# An antibody Fv against an archaeal nucleoside 2-deoxyribosyltransferase

Our target was an archaeal nucleoside 2-deoxyribosyltransferase, from a family of enzymes that move deoxyribose between bases. The site was formed mostly by helices and loops, with a mix of hydrophobic and charged side chains.

The target sequence: MPKEKKLNWAQRLKAPVVKFPKGLFTFYLSHPEASRHYVRKWELGFEERHPKIALVNPFYDLENEDVKAKDEGKKFKKFPGFEWRMTQRDYIAIAFSRGIVAVVDENSEKSIGTIMEIVMARTLAKNPKLLICTNEKLRTHPWLYTHFHKIYASFEEFEKDVERQVARVKKKWGF

The starting Fv: VH: QVQLVQSGAEVKKPGASVKVSCETSGYTFTRYYMSWVRQAPGHGLEWMGWINAKNGVTNYAQKLQGRVTMTTDTSTSTAYMELRSLRSDDTAVYYCARGPPGTGLLIYWGQGTLVTVSS VL: DIQMTQSPSSVSASVGDRVTITCRASQGVDNRLAWFQHKPGKAPKLLIYAINSLYSGVPSRFSGSGSGTDFTLTISSLQPEDFATYYCQQLEDTPYTFGQGTRLEIK

Predicted structure:
């Protein structure tokens, strides 16, 4: 692997700049279903600390009856068109987001291709693709490194960068 | 099934206040923002603001800042919009509306509440 | 604030006609543009989101196009139920402003 340069993510890939307007910021939060509980715990805390930022969770914020049943120890019998309905809800959330945040952890090794497919197929070219990769082994994986605009080793690193970006916007616009 | 049911029509005098309610059912109230939109007779739709039902954080149109207060009651899954210091040009049909979490897209709408401000 | 200007303010047309309504934003709104249909006595109804994505249950005769600041709603073959007022709305930044509306009337 060539040595990495410390470029900002826009310089590295000619990616669109993340826009932090004064109104609602929205990130679509892609992550493995198996990770949904701990990711949700972090997500709710994050949204409390950053109330003008929304993290759209496909398992909890998009009325996923299958996941709801699993959390209650029940089974949900999917009706025809259920998967298409879930796809439409995901598409709307991605289309209106300011960026995609993908979480890659120990549960991602069998689903990494699926996560990448969702991000690529549903993300507009202008939307930044941000990665929280807590799996050290996967963090240097060529597919992940080449398809994301910025990679964070932890949720904390991601949040600190968000705080810095918000502070820059506040200073520039006075809010 | 998602439903947004608003309080009934009101007639107010200039200088008074009005508080419109929006009772919700069929979804988890605290996971969604609630938006308010109004339409005065002979005019177009006007976005008034939204409230995060989880934490009460609001964003109001600047035109209405200082006169509008949006609140929620999570125990009854109800959103409220209060408009103070009413003027005759506040006569309008007021709607509550919501869409997917983290978006301003308005998919589900209340039936509307006519507020008439006349001397 | 981002201003949304619709044109024309009204259109008279016959059943079967092709109707085009335009919407111009005072600054770029990316793909965060929606179209609504509004009939008197009813709540507005979402037709199109993200410029050109048809909402579930909306007839395929409705379509959207455009980019950046200039957007178009097209009804390819007007039906009797399409006589209404149409609004664009930007969702890029608050206040999430609507266009002033375009009233589509039967000729």
């Amino acid at each position: 692997m060539p040595k990495e340069k410390k470029l900002n993510w826009a310089q590295r890939l000619k990616a669109p700049v993340v826009k932090f307007p004064k109104g609602l910021f929205t990130f679509y939060l892609s992550h493995p279903e198996a990770s949904r509980h701990y990711v949700r715990k972090w997500e709710l805390g994050f949204e409390e600390r950053h109330p003008k930022i929304a993290l759209v969770n496909p398992f909890y914020d998009l009325e996923n009856e299958d996941v709801k049943a699993k959390d209650e120890g029940k089974k949900f019998k999917k009706f025809p068109g259920f998967e298409w309905r879930m796809t439409q809800r995901d598409y709307i959330a991605i289309a209106f987001s300011r960026g995609i945040v993908a979480v890659v952890d120990e549960n991602s090794e069998k689903s990494i291709g699926t996560i990448m497919e969702i991000v690529m197929a549903r993300t507009l070219a202008k939307n930044p693709k941000l990665l929280i990769c807590t799996n050290e082994k996967l963090r240097t994986h060529p597919w992940l490194y080449t398809h994301f605009h910025k990679i964070y080793a932890s949720f904390e690193e991601f949040e600190k960068d968000v705080e810095r970006q918000v502070a820059r916007v506040k200073k520039k616009w006075g809010f | 099934q998602v439903q947004l049911v608003q309080s009934g029509a009101e007639v107010k005098k200039p200088g008074a206040s009005v508080k419109v309610s929006c009772e919700t059912s069929g979804y988890t109230f605290t996971r969604y923002y609630m938006s308010w939109v109004r339409q005065a007779p002979g005019h177009g739709l006007e976005w008034m603001g939204w409230i995060n039902a989880k934490n009460g954080v609001t964003n109001y149109a600047q035109k209405l800042q200082g006169r509008v207060t949006m609140t929620t009651d999570t125990s009854t899954s109800t959103a409220y919009m209060e408009l103070r210091s009413l003027r005759s040009d506040d006569t309008a049909v007021y709607y509550c509306a919501r869409g997917p979490p983290g978006t301003g897209l308005l998919i589900y709408w209340g039936q509307g509440t006519l507020v008439t401000v006349s001397s | 604030d981002i201003q949304m200007t619709q044109s024309p303010s009204s259109v008279s047309a016959s059943v079967g006609d092709r109707v085009t309504i335009t919407c111009r934003a005072s600054q770029g709104v990316d793909n965060r543009l929606a179209w609504f249909q509004h009939k008197p006595g009813k709540a507005p109804k979402l037709l199109i989101y993200a410029i050109n994505s048809l909402y579930s249950g909306v007839p395929s005769r409705f379509s959207g196009s455009g980019s950046g600041t200039d957007f178009t709603l097209t009804i390819s073959s007007l039906q009797p139920e399409d006589f209404a007022t149409y609004y664009c709305q930007q969702l890029e930044d608050t206040p999430y402003t609507f266009g002033q509306g375009t009233r589509l009337e039967i000729k």

Every structure and outcome here reflects a computational prediction, and none came from an experiment. HC and LC mark the binder's heavy and light chains, and numbering is sequential along each chain.

## The light-chain face

We began with LC E92P and LC D93S, and the variant came out behind the starting design in the prediction. The swaps removed neighbouring negative charges from CDR-L3 and introduced a backbone-stiffening proline. Neither design could be placed reliably on the target, so contacts offered no explanation. The start remained the template, the best design so far.

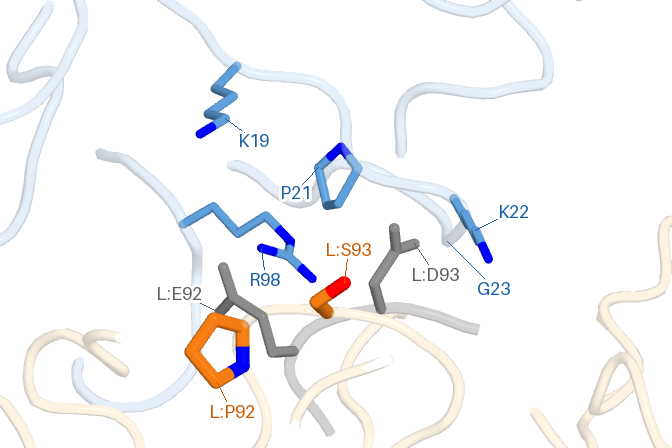
LC E92P and D93S with target Lys22, Gly23 and Arg98, showing old side chains in gray, new ones in orange and target residues in blue. The close-ups each come from a single predicted structure, whose polar contacts are dashed; some don't hold up in repeat predictions, and the text doesn't count them.

LC Y49S with LC D93W was predicted to diminish binding. An aromatic ring left the framework and another entered CDR-L3, but the binding geometry remained too uncertain to interpret.

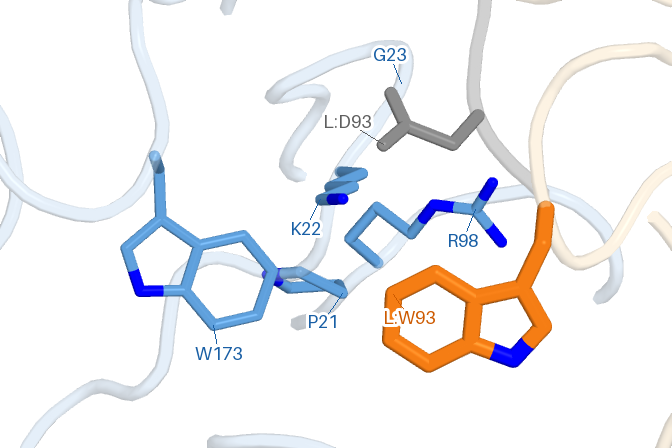
LC D93W with target Pro21, Lys22, Gly23 and Arg98.

## CDR-H3

Next came HC P101G and HC T103I, which were predicted to boost binding. The Fv now took a defined position. The HC Gly101 backbone hydrogen-bonded to that of target Asp61, while HC Ile103 nestled against target Thr26, Val56, Ala93 and Phe96. Glycine may have freed the loop, and isoleucine suited this largely nonpolar patch, but the variant could not separate their effects. It became the template.

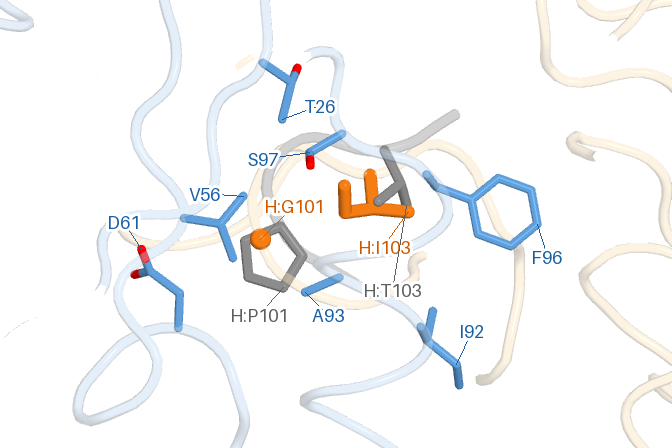
HC P101G and T103I with target Val56, Asp61, Ala93 and Phe96.

HC P100F, tried alone, came out ahead in the prediction. Proline had only grazed target Asp61, Leu62 and Ile92, whereas phenylalanine lay against target Leu62, Arg89 and Ile92. The larger ring probably buried nonpolar surface that proline could hardly reach. That apparently outweighed losing the HC Gly101 hydrogen bond and the contact between HC Tyr32 and target Glu63. The swap was kept.

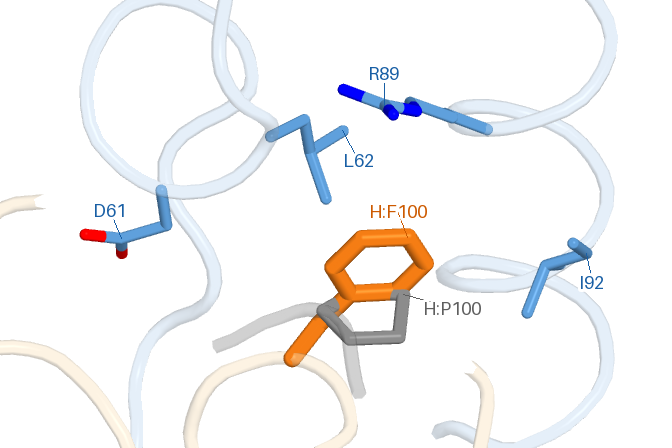
HC P100F with target Asp61, Leu62, Arg89 and Ile92.

HC G102D together with LC Y49W fell far behind in the prediction. Glycine had hydrogen-bonded to target Thr26 through its backbone; aspartate also bonded to Thr26 and touched target Leu24. The LC tryptophan stayed on target Ile92 and Phe96 but exchanged Gln88 for Tyr91. Elsewhere, HC Tyr108 lost its hydrogen bond to target Arg89, although HC Lys54 gained a salt bridge to target Glu47. A charge beside nonpolar surface or an oversized ring could each have been costly.

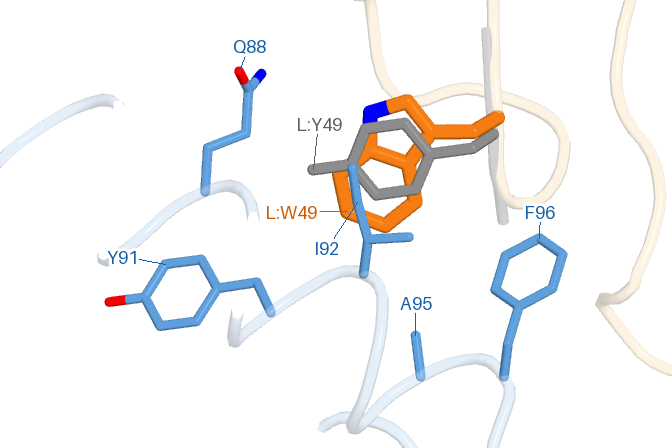
LC Y49W with target Gln88, Tyr91, Ile92 and Phe96.

## Around target Ile92 and Phe96

With HC Y33W and LC R32L, predicted binding was essentially unchanged, and the template stood. In CDR-H1, tryptophan rested on target Leu24 as tyrosine had. In CDR-L1, leucine kept the contact with target Phe96 but gave up arginine's hydrogen bonds to target Ser97 and Asn127. It also removed a positive charge near target Arg98, so the loss and the relief may have cancelled.

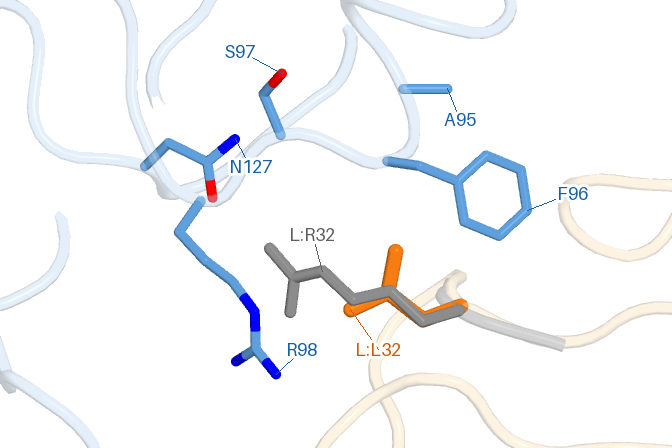
LC R32L with target Phe96, Ser97, Arg98 and Asn127.

Pairing HC Y33R with LC Y49L was predicted to diminish binding. Arginine still touched target Leu24, but leucine reached only target Ile92, where tyrosine had also covered Gln88 and Phe96. Meanwhile HC Arg31 lost its salt bridges to target Glu43, Glu47 and Asp61 and moved onto Tyr60. Thinner coverage of the helix was a plausible cause, as was the rearrangement in CDR-H1.

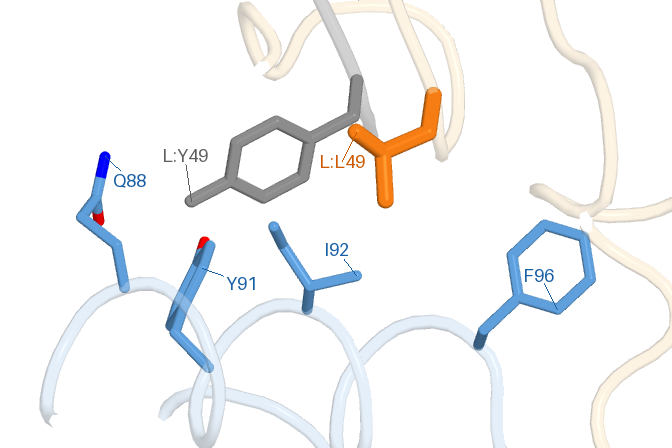
LC Y49L with target Gln88, Ile92 and Phe96.

The variant carrying HC F100I and LC T94R came out far behind in the prediction. In the template, the phenylalanine had lain on target Leu62, Arg89 and Ile92, and the threonine's backbone had hydrogen-bonded to target Lys22. Now the Fv had no reliable placement at all. Branched isoleucine may have been a poor substitute for a flat ring, or arginine may have been repelled by that lysine.

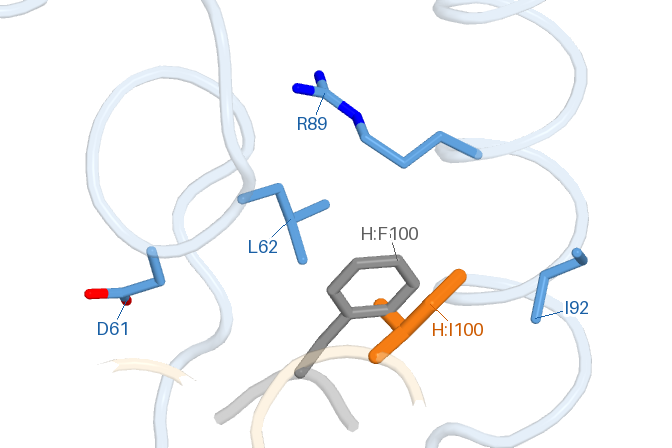
HC F100I with target Leu62, Arg89 and Ile92.

HC I103T, a reversion, came out about level with the template and was not adopted. Threonine retained target Phe96 but lost Val56 and Ala93, and HC Leu105 slipped off target Ile92. With HC Phe100 present, then, isoleucine's extra packing seemed dispensable. This hinted that HC P101G had mattered in the earlier pair, though it was never tested alone.

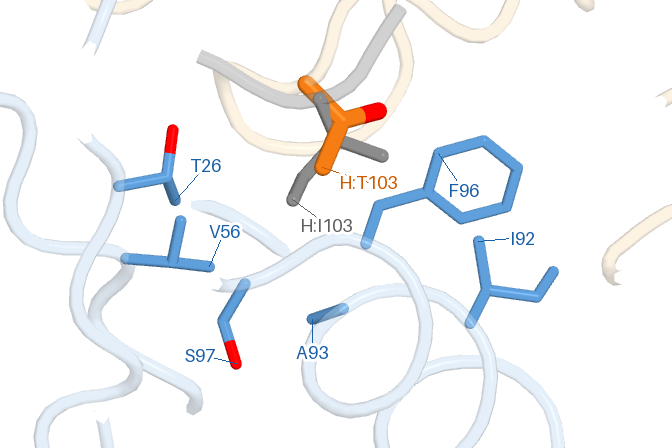
HC I103T with target Val56, Ala93 and Phe96.

## The heavy-chain loops and target Glu63

HC Y32H combined with LC L54R was predicted to boost binding. The CDR-H1 tyrosine had touched target Asp61 and hydrogen-bonded to its backbone. Histidine lay against both Asp61 and Glu63 of the target and bonded to Glu63, which lost its bond to HC Tyr108. HC Phe100 also gained contact with Asp61. In CDR-L2, arginine simply preserved leucine's backbone hydrogen bond to target Gln88. A compact hydrogen-bond donor beside acidic residues offered the more visible explanation, but neither swap was isolated. Both entered the template.

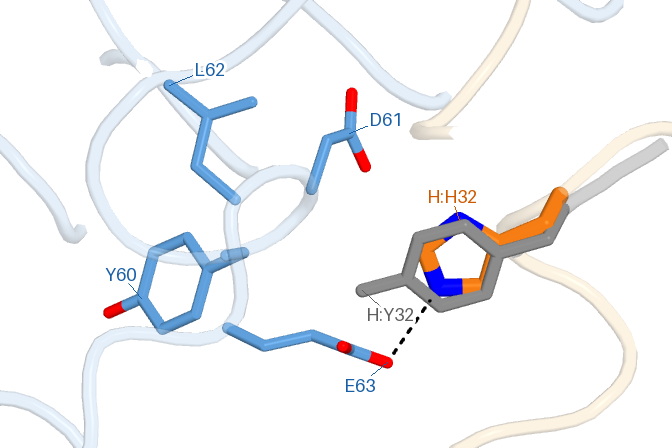
HC Y32H with target Tyr60, Asp61, Leu62 and Glu63.

For HC Y33T with HC I103F, the prediction was sharply diminished binding. Threonine lost tyrosine's hold on target Leu24, while phenylalanine kept isoleucine's partners and added target Thr26. The whole Fv shifted, and HC Trp50 left Leu24 as well. Uncovering that leucine may have been the cost, or the larger ring in CDR-H3 may have pushed the Fv out of place.

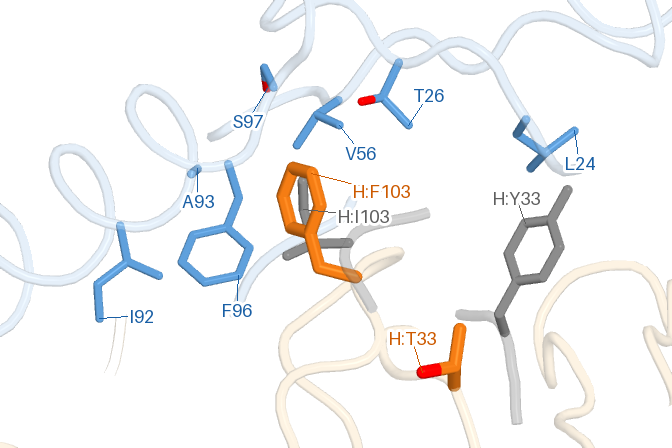
HC Y33T and I103F with target Leu24, Thr26, Val56 and Phe96.

HC N59R and LC E92D came out behind in the prediction. The CDR-H2 asparagine had brushed target Lys22 and Gly23, and arginine found no lasting partner. Aspartate kept glutamate's salt bridge and backbone hydrogen bond to target Arg98. These local contacts explained little. Farther away, HC His32 lost target Glu63 and HC Phe100 lost target Asp61, which may have mattered more.

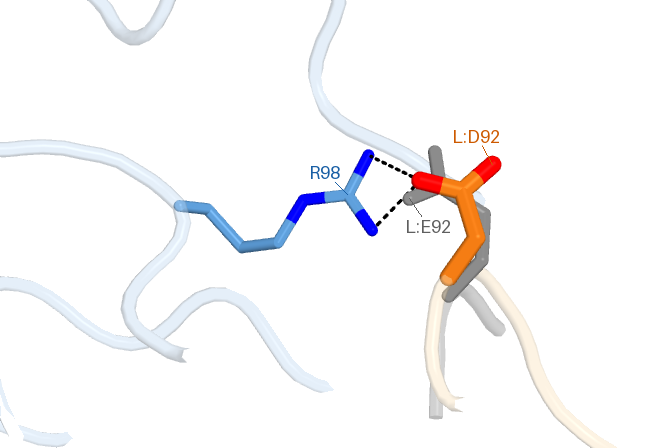
LC E92D with target Arg98.

## The light chain along the target helix

LC L33V with LC Y49I made no appreciable difference to predicted binding, and neither was carried forward. Valine in CDR-L1, like leucine, only skimmed target Phe96. Isoleucine lost target Gln88 but held Ile92 and Phe96, and LC Ala50 gained contact with Phe96. An aromatic ring at LC position 49 therefore seemed optional, at least in this pairing, where both hydrophobic partners stayed covered.

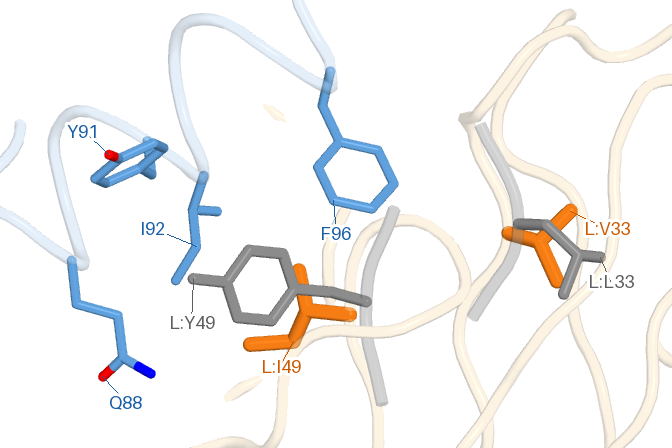
LC L33V and Y49I with target Gln88, Ile92 and Phe96.

Together, LC R32A and LC Y55S were predicted to diminish binding greatly. Alanine still touched target Phe96 but lost the hydrogen bond to the target's Ser97 backbone. Serine in CDR-L2 made no lasting contact, where tyrosine had lain across target Gln88 and Ile92. HC His32 also lost its bond to target Glu63. Since leucine had been tolerated in place of LC Arg32, the missing tyrosine was the likelier cause, though alanine might also have been too small.

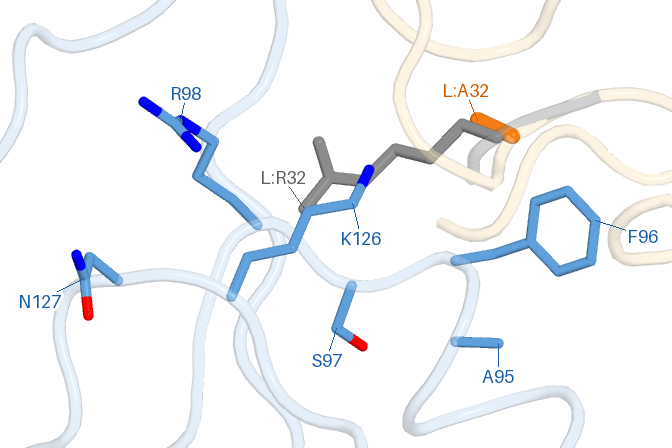
LC R32A with target Phe96, Ser97 and Arg98.

## The charged edges

The prediction put HC R31L with LC E92Q ahead of the template. The CDR-H1 arginine had sat near the like charge of target Arg40, whereas leucine settled on target Tyr60. Glutamine kept the backbone hydrogen bond to target Arg98 while giving up the salt bridge. Elsewhere, HC Lys54 paired with target Glu47, and LC Asp30 met target Leu124. Trading repulsion for nonpolar packing was a reasonable explanation, although glutamine's share was unknown. Both swaps were kept.

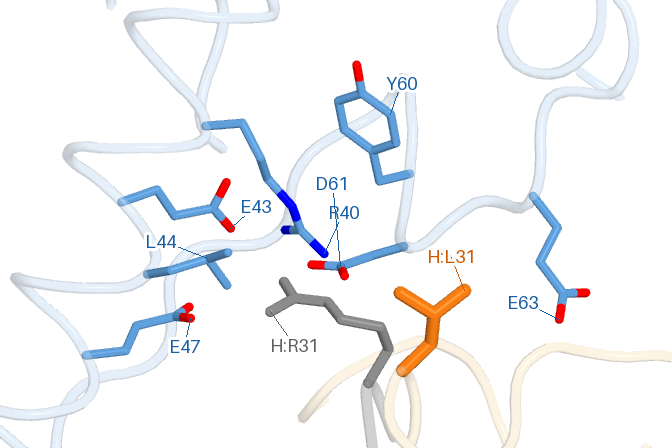
HC R31L with target Arg40, Glu47 and Tyr60.

HC L31R with LC T94I was predicted to diminish binding. The restored arginine formed salt bridges with target Glu43, Glu47 and Asp61, but it left Tyr60 and again approached Arg40. Isoleucine pressed on target Gly23, which threonine had only grazed, and HC Phe100 lost target Asp61. New salt bridges evidently did not guarantee a gain, although the LC swap may have contributed to the decline.

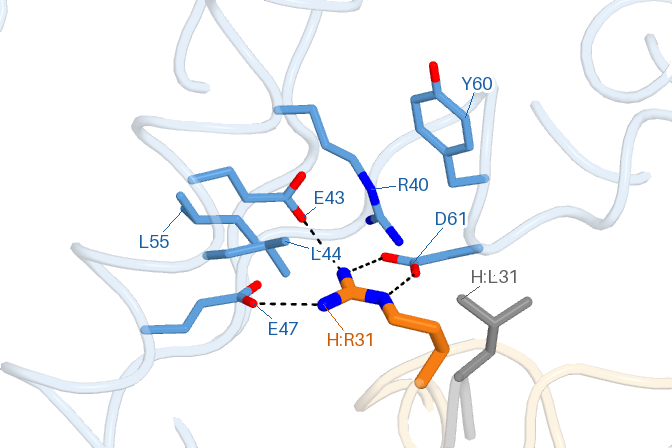
HC L31R with target Arg40, Glu43, Glu47 and Asp61.

## The whole interface

The best design carried HC R31L, Y32H, P100F, P101G and T103I, with LC L54R and E92Q. It came out far ahead of the start in the prediction, with a confidently modelled interface.

Its sequence: VH: QVQLVQSGAEVKKPGASVKVSCETSGYTFTLHYMSWVRQAPGHGLEWMGWINAKNGVTNYAQKLQGRVTMTTDTSTSTAYMELRSLRSDDTAVYYCARGFGGIGLLIYWGQGTLVTVSS VL: DIQMTQSPSSVSASVGDRVTITCRASQGVDNRLAWFQHKPGKAPKLLIYAINSRYSGVPSRFSGSGSGTDFTLTISSLQPEDFATYYCQQLQDTPYTFGQGTRLEIK

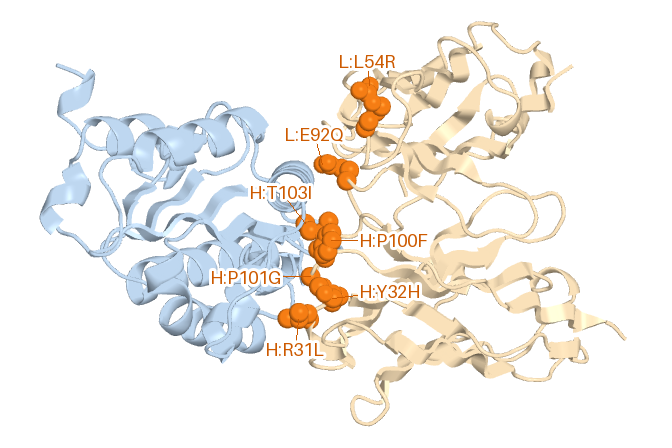
The whole final complex, with the target pale blue, the binder pale orange and side chains that differ from the start as orange spheres.

So what did this target want? The predictions favored hydrophobic cover over its helix from Gln88 to Phe96. The clearest case was phenylalanine at HC 100, against target Leu62 and Arg89, with glycines following it in the loop. HC 103 accepted isoleucine or threonine. HC Leu105, LC Tyr55 and tyrosine or isoleucine at LC 49 extended that cover, while HC Tyr33 and Trp50 laid aromatic rings on target Leu24.

At the edges, on the evidence of paired swaps, the predictions favored leucine at HC 31 against target Tyr60 and histidine at HC 32 beside target Glu63. Neutral glutamine sufficed at LC 92, where the backbone held target Arg98.

The swaps to avoid were also seen only in pairs. The predictions disfavored variants that shrank HC Phe100, HC Tyr33 or LC Tyr55, put a charge at HC 102, added bulky rings at HC 103 or LC 49, or returned arginine to HC 31 beside target Arg40.